Student: The target is a NifU family protein from an Elusimicrobiota bacterium: MIKIVEVQATPNPDALKFIADARLVERGAKSYEDAAAAQGHPLAEALFAAGPVSSVFLLDRFVTVTKFPNGDWAALEPKIRAALEAHAQPAAPAATEAAAGGEDVLARINAVIDENVRPALAGDGGGLQVVDFSDNILSVHYQGACGGCPSASAGTLFAIQNLLQRMVDPKIQVVSV

The starting design is a 63-residue minibinder: SDDDDDEEFAREFYRFSRLIEAMLKKLPPEEAEEFRRENYEFFRQERERYLKERRKKRRKKKN

Co-folded model of the target and the binder:
């Protein structure tokens, strides 16, 4: 049974980080940009059902839950904790090679995005959902805080691509879906 | 109006610059400088392209 041992603030007041006592994902990260993306994933479904949750992010031992701006953490935080403790389990690795020695390029991509990109986007209230990675093309759903900022939106995608090319693999290209 | 374009640019540039500066915090200084240069140049080019498209739409409205 997973227990939440700590709740940490983030630079985004609409996001809280819930620290578990065991790993929630074995490798890489899981990101759910909306309730539709959570379908078929019991923990994510329960988190979106707990209240006005706009996105969910899992990495290693923690879950970052982002609420809509009009949500109230006083009401939402206990419901998120209850959902995590009721539904979170050490994720059974879906991959047959959970102990394999090879590094997953997608896991490296997610690590860079989580460390360098999502905090920057969260500062403006935006977000990024990784939809797919195939043939060196990373498909993302980008949500910017400035609706109708086409130059900034295009620039953000270019910056993410440039960063991943520098830190992971120069062949990576990023497209918005 | 051209004044609306200038205000829009200032908002977009401010948001973009904050994003770029946050992303480069963990890069080595040389990488950070190149990252900054490339991304600001791309943003400038995209803004110029956007303004050209907006001018075409305004001319069509006059007809």
């Amino acid at each position: 049974m997973i227990k939440i041992v700590e709740v940490q603030a983030t630079p985004n007041p609409d996001a809280l980080k819930f620290i578990a006592d065991a790993r929630l994902v074995e490798r890489g990260a899981k990101s759910y940009e909306d309730a539709a993306a959570a379908q078929g994933h019991p923990l994510a479904e329960a988190l979106f059902a707990a209240g006005p949750v706009s996105s969910v992010f899992l990495l290693d031992r923690f879950v970052t839950v982002t609420k809509f701006p009009n949500g109230d953490w006083a009401a939402l935080e206990p419901k998120i904790r209850a959902a995590l403790e009721a539904h979170a389990q050490p994720a059974a690795p879906a991959a047959t090679e959970a102990a394999a020695g090879g590094e997953d390029v997608l896991a490296r991509i997610n690590a860079v995005i989580d460390e360098n990109v999502r905090p920057a986007l969260a500062g403006d209230g935006g977000g990024l959902q990784v939809v797919d990675f195939s043939d060196n093309i990373l498909s993302v759903h980008y949500q910017g805080a400035c609706g109708g900022c086409p130059s900034a939106s295009a620039g953000t995608l270019f910056a993410i691509q440039n960063l991943l090319q520098r830190m992971v693999d120069p062949k990576i290209q990023v497209v918005s879906v | 109006s051209d004044d609306d374009d200038d205000e829009e640019f200032a908002r977009e540039f401010y948001r973009f610059s904050r994003l770029i500066e946050a992303m480069l915090k963990k890069l080595p200084p040389e990488e950070a400088e190149e990252f900054r240069r490339e991304n600001y140049e791309f943003f400038r080019q995209e803004r110029e392209r956007y303004l050209k498209e907006r001018r075409k739409k305004r001319r069509k409205k006059k007809n």

How does it sit?

Tutor: All structures and binding effects here are computed predictions, not measurements. Two binder helices lie against a largely helical target surface. On helix 1, L19 and M23 cover a nonpolar patch including target V117, A120 and L121. On helix 2, F35, F42 and F43 follow the target from S151 to R166, while glutamates pair with R166.

Student: In the first trial, how do binder changes L19→N, K26→R and E34→A affect affinity?

Tutor: They probably lower it greatly, and no reliable pose emerges. Asparagine puts a polar group where L19 meets target A120, L121 and T156, which may be costly. Arginine keeps the loop's charge near target E115, but alanine cannot replace E34's salt bridge to R166.

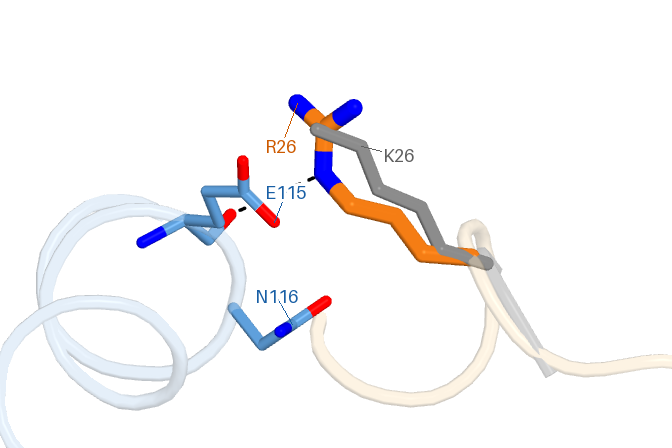
K26→R beside target E115 and N116, with the old side chain gray, the new orange and target residues blue. Only one of the repeated predictions is pictured each time, with dashes for its possible hydrogen bonds; the description keeps to bonds found in a majority of the models.

Student: What is your estimate for A22→I, E34→V and F42→D?

Tutor: Much weaker binding, by this estimate, with the placement uncertain. Aspartate brings charge to F42's seat on target A154, G155 and F158, a plausible mismatch. Isoleucine may also crowd target A120, and valine cannot pair with R166.

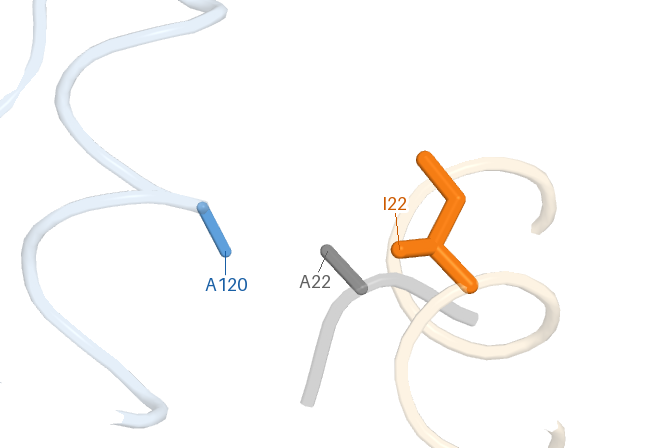
A22→I near target A120, overlaid on the parent's pose.

Student: True or false: with L27→Y, E31→D and F42→L, it binds about as well as the parent sequence, our best so far.

Tutor: False; predicted binding is far worse, without a dependable pose. Loop residue L27 grows beside target L163 and M167, E31 shortens its reach toward R166, and F42 loses its ring. Any could contribute.

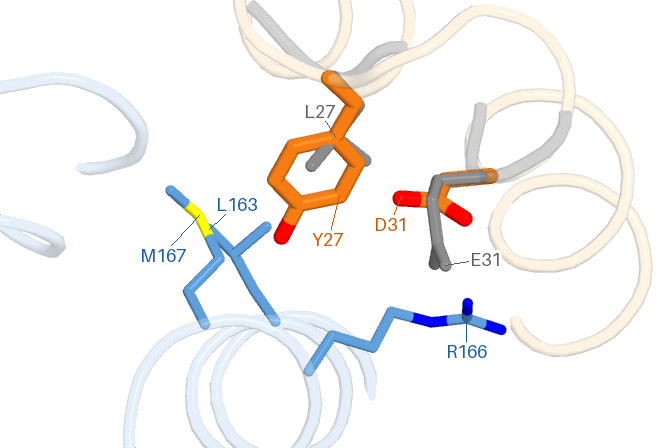
E31→D and L27→Y near target L163, R166 and M167, overlaid on the parent's pose.

Student: What do M23→H, F43→L and R47→A do to the strength of the complex?

Tutor: They are predicted to weaken it sharply, leaving the pose unresolved. Histidine is more polar than M23, which rests on target V117 and A159, and leucine may cover S151 and A152 less well than F43. R47 only grazes the target to begin with.

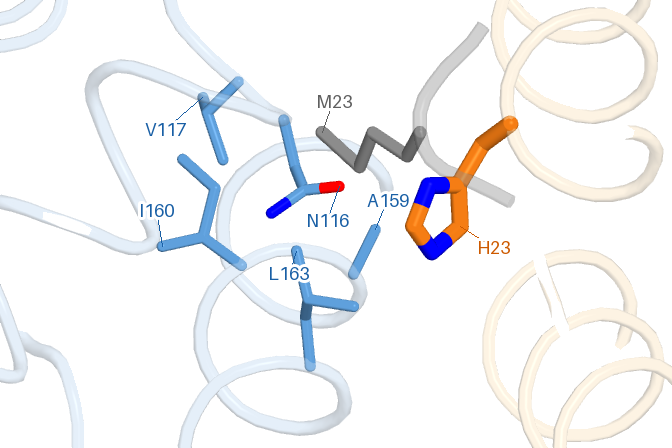
M23→H near target V117, A159 and L163, overlaid on the parent's pose.

Student: With F16→M, F35→V and N39→F, does it hold on as well as before?

Tutor: No, it is expected to hold less well, and its position is unclear. Phenylalanine cannot make N39's hydrogen bond to the backbone of target A159. The rings lying on target G155 and around L163 also go, so the cause is ambiguous.

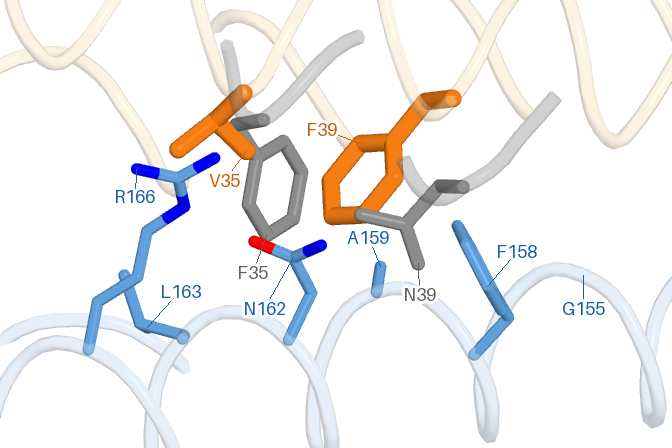
N39→F and F35→V near target F158, A159 and N162.

Student: How do F35→W, F42→M and F43→L change affinity?

Tutor: They probably reduce it severely, with no convincing pose. All remain hydrophobic, suggesting that shape matters where helix 2 follows the target from S151 to R166.

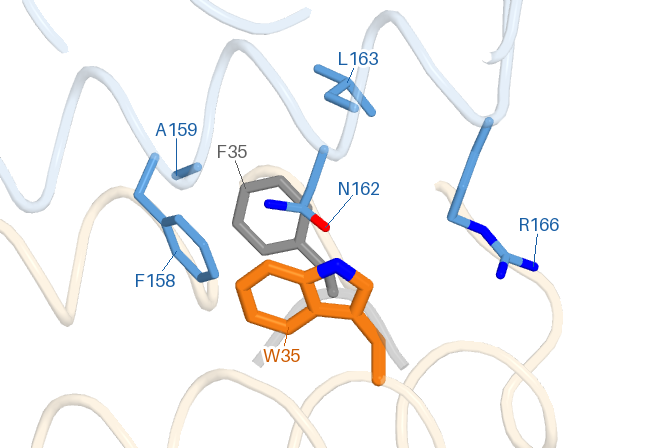
F35→W near target A159, N162, L163 and R166.

Student: Would E12→L, L19→M and Y50→E strengthen, weaken or preserve binding?

Tutor: Roughly preserve it, by this estimate, so the parent sequence stays. Leucine still touches target C149, and methionine keeps A120 and T156 but loses L121. Position 50 trades packing on target P150 for a hydrogen bond to S151, while binder R18 loses its salt bridge to D124. These may balance out.

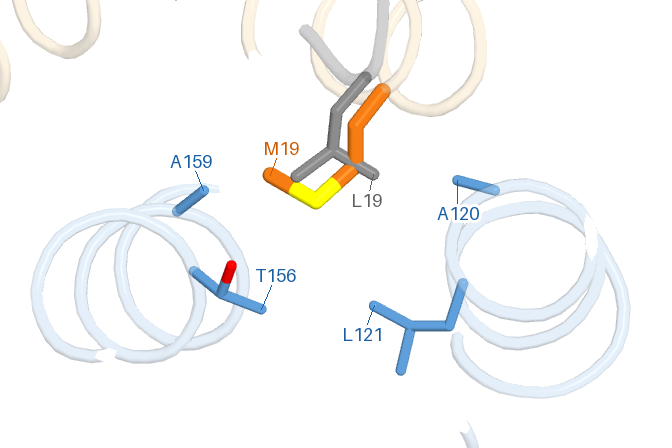
L19→M near target A120, L121 and T156, with the parent overlaid on the new pose.

Student: True or false: the K26→N, R47→W and Y50→E variant binds about like the parent sequence.

Tutor: False; it is predicted to bind better and becomes the parent sequence. In the loop, N26 hydrogen-bonds to target E115, replacing a salt bridge. On helix 2, W47 rests on target C149, whereas arginine only brushed S151, and E50 loosens the contact with P150. Tryptophan's broad surface may help, though no change is isolated and some contacts elsewhere disappear.

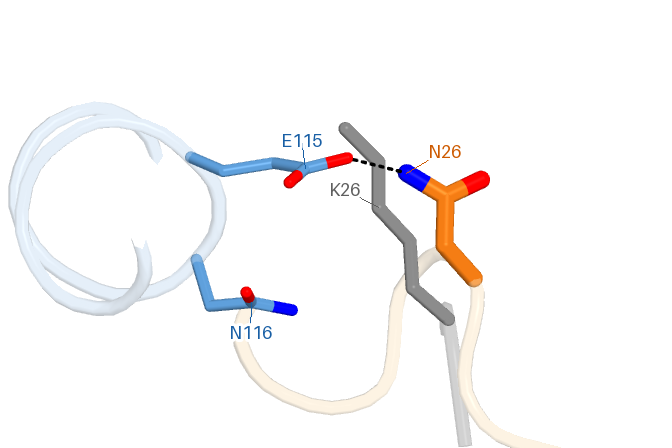
K26→N beside target E115 and N116.

Student: What do E12→Y, L27→K and E34→Y do to the complex?

Tutor: They weaken it greatly in the prediction. Y12 adds target C146 and Y34 moves from R166 to target L59, but K27 leaves L163 and M167 to hydrogen-bond with N116. Binder E38 also loses its salt bridge to R166. Those losses plausibly outweigh the new contacts.

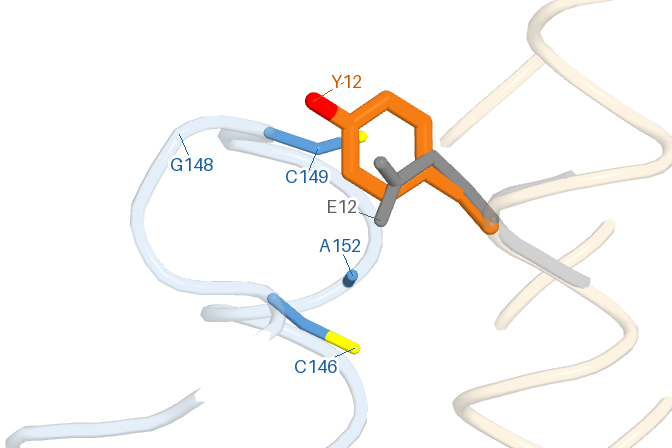
E12→Y near target C146 and C149, with the parent overlaid on the new pose.

Student: Does it hold on as well with E12→L, E31→Y and F35→W?

Tutor: No, the modelled hold is far poorer, with no trustworthy pose. Tyrosine cannot keep E31's salt bridge to target R166, and tryptophan may be too bulky against A159 and L163. E12→L appeared earlier without net harm, making it less suspect.

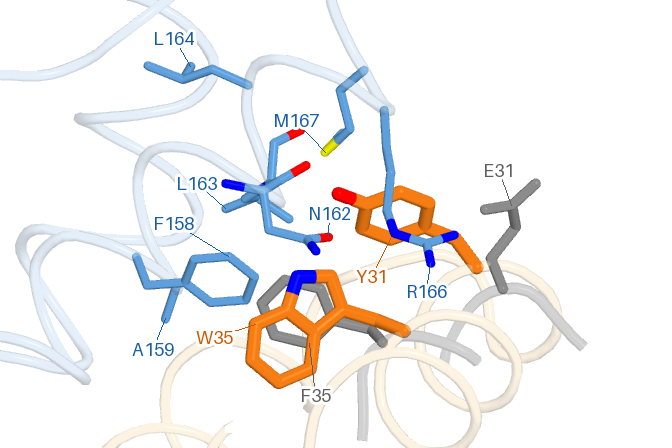
F35→W and E31→Y near target L163 and R166, overlaid on the parent's pose.

Student: How does affinity respond to M23→E, E31→I and F42→Y?

Tutor: It probably falls steeply, and the placement is uncertain. Glutamate may bury a charge beside target A159, isoleucine cannot pair with R166, and tyrosine adds a hydroxyl to the ring against F158.

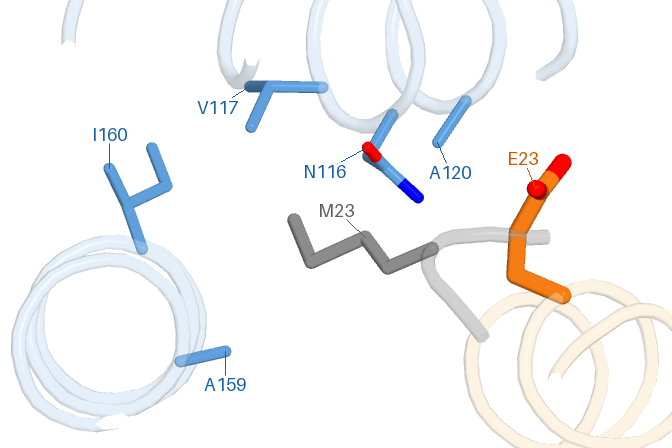
M23→E near target V117, A120 and A159, overlaid on the parent's pose.

Student: Your best estimate for E8→F, M23→L and F42→M?

Tutor: Binding weakens greatly, by this estimate. F8 reaches target C149, and L23 adds V117 and A120 while losing a backbone hydrogen bond to N116. M42 gives up target A154, neighboring F43 loses S151 and A152, and binder E12 leaves C149. Poorer seating of helix 2 may be responsible.

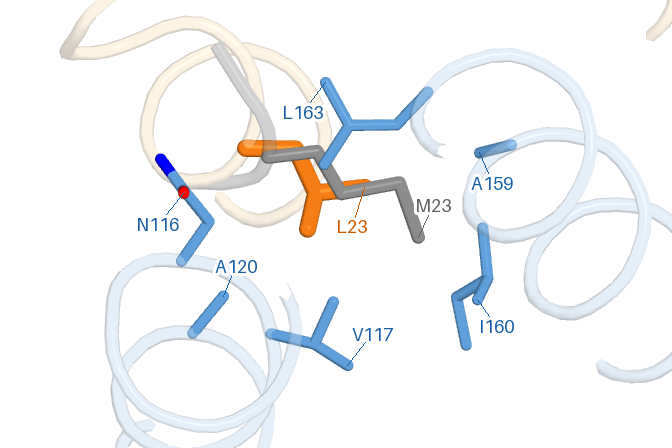
M23→L near target V117, A120 and A159, with the parent overlaid on the new pose.

Student: True or false: M23→V, E38→Y and F42→V leave binding about equal.

Tutor: False; it is expected to be far worse, with no credible pose. Valines may be too short to cover target A159 and F158, and tyrosine removes the carboxylate with which E38 engages N162 and R166.

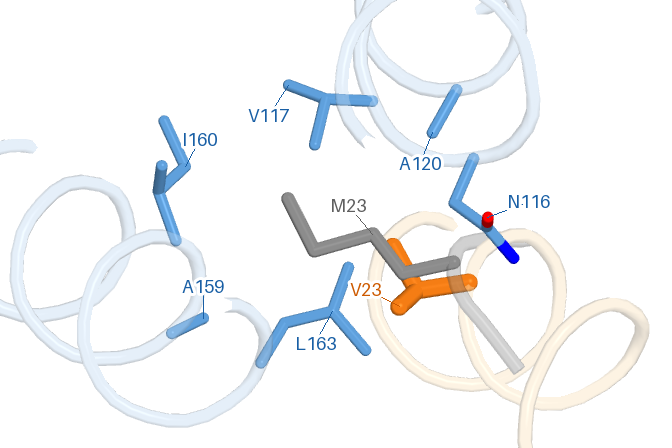
M23→V near target V117 and A159, overlaid on the parent's pose.

Student: What do K25→S, L27→V and E50→Y do to its strength?

Tutor: Nothing notable is predicted, so they are not kept. Position 25 loses its backbone hydrogen bond to target N116, and the shorter V27 only skims L163 and M167. Perhaps in compensation, Y50 rests on target P150 and binder N26 bonds to N116.

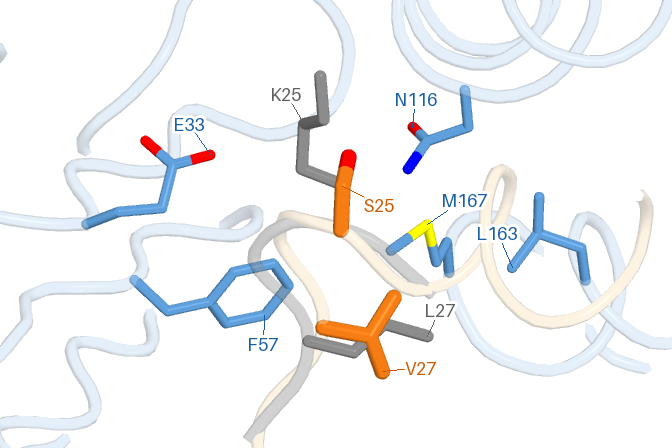
L27→V and K25→S near target N116, L163 and M167, with the parent overlaid on the new pose.

Student: With E8→T, L19→M and A22→K, does it hold on as well?

Tutor: Yes, and even better in the prediction, so this becomes the parent sequence. On helix 1, T8 makes no lasting contact, M19 keeps target A120, L121 and T156, and K22 still meets A120. These contacts hardly explain the gain. It may arise elsewhere: binder E30 meets target N12, F35 regains R166, and E50 bonds to the S151 backbone.

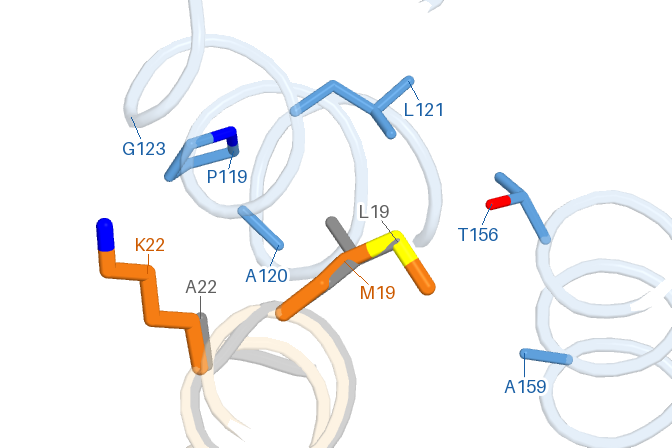
L19→M and A22→K near target A120, L121 and T156, with the parent overlaid on the new pose.

Student: How do M23→W, L24→M and F42→I change affinity?

Tutor: They probably leave it about unchanged, and the parent sequence stays. W23 spreads beyond target A159 onto V117, A120, I160 and L163, while M24 stays off the interface. I42 keeps only target F158, losing A154 and G155. The extra hydrophobic coverage may offset that loss.

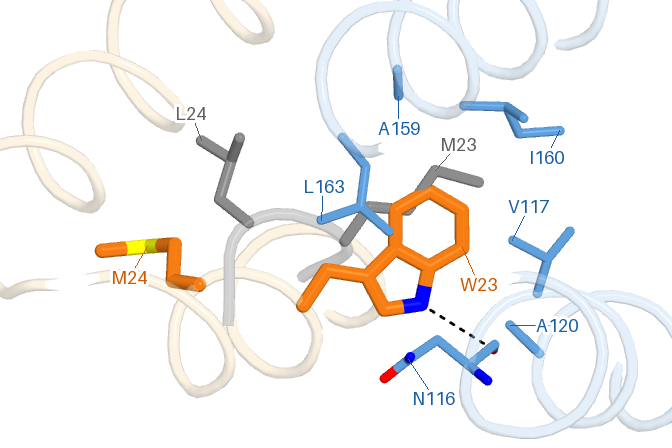
M23→W and L24→M near target V117, I160 and L163.

Student: Would K25→E, E34→I and F42→A strengthen, weaken or preserve binding?

Tutor: Weaken it considerably, by this estimate. Position 25 loses its backbone bond to target N116, and I34 leans on R166 as binder F35 leaves it. A42 retains only target F158. Alanine presumably cannot cover the flat A154 and G155 surface as a ring does.

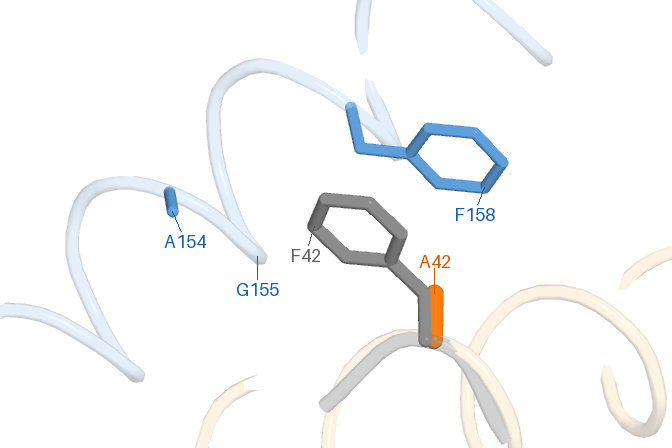
F42→A near target A154, G155 and F158.

Student: True or false: the M23→Y, F42→M and E50→H variant matches the parent sequence.

Tutor: False; its computed binding is far worse, and no pose is convincing. Tyrosine brings a hydroxyl toward the nonpolar patch around target A159, position 42 loses its ring, and histidine may disrupt E50's hydrogen bonds to S151.

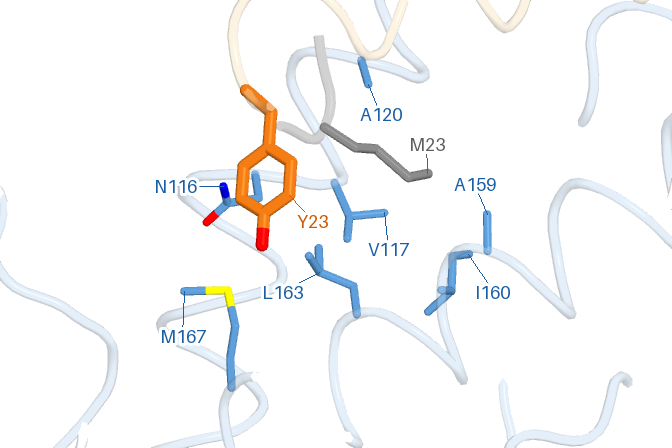
M23→Y near target V117, A159 and I160, overlaid on the parent's pose.

Student: What do R15→W, F35→S and K61→A do to the complex?

Tutor: They are predicted to strengthen it, and are kept. R15 only grazed target D124 and A145, whereas W15 lies across target A9, T10, P11 and D124. S35 gives up packing on A159 and L163 but hydrogen-bonds to N162 and still touches R166. A61 stays clear of the target. Either the added surface or the new bond could explain the gain.

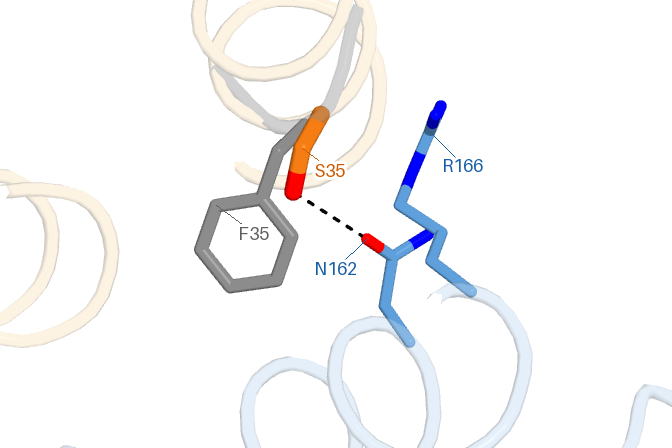
F35→S beside target N162 and R166, with the parent overlaid on the new pose.

Student: Which design is best overall?

Tutor: That one, with a confidently modelled interface and predicted binding far better than the start. It carries E8→T, R15→W, L19→M, A22→K, K26→N, F35→S, R47→W, Y50→E and K61→A: SDDDDDETFAREFYWFSRMIEKMLKNLPPEEAEESRRENYEFFRQEWERELKERRKKRRKAKN

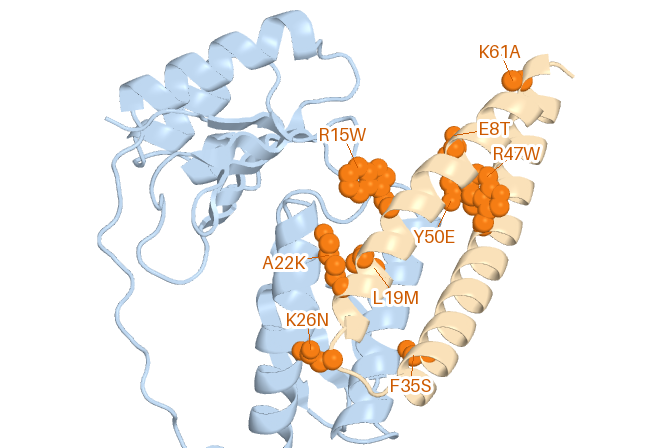
The final complex, with the target pale blue, the binder pale orange and side chains differing from the start as orange spheres.

Student: So what does this target want?

Tutor: The predictions favor hydrophobic coverage edged with hydrogen bonds, though changes came in groups, so individual roles are inferred. On binder helix 1, they favor tryptophan at 15 against the target's A9 to P11 loop, phenylalanine at 16 on G155, and leucine or methionine at 19 on T156. Position 23 suits methionine, or possibly tryptophan, over target A159. In the loop, N26 bonds to target E115 and L27 covers L163 and M167.

On helix 2, they favor F42 and F43 over the target's small residues from S151 to G155, with F42 also meeting F158. Every trial replacing F42 fares far worse, except the one pairing isoleucine with W23. Binder S35 and E38 suit the polar N162 and R166, while W47 and E50 engage S151.

The predictions discourage polar or charged groups at 19, 23 and 42, lysine at 27, tryptophan at 35, and removing the glutamates around target R166.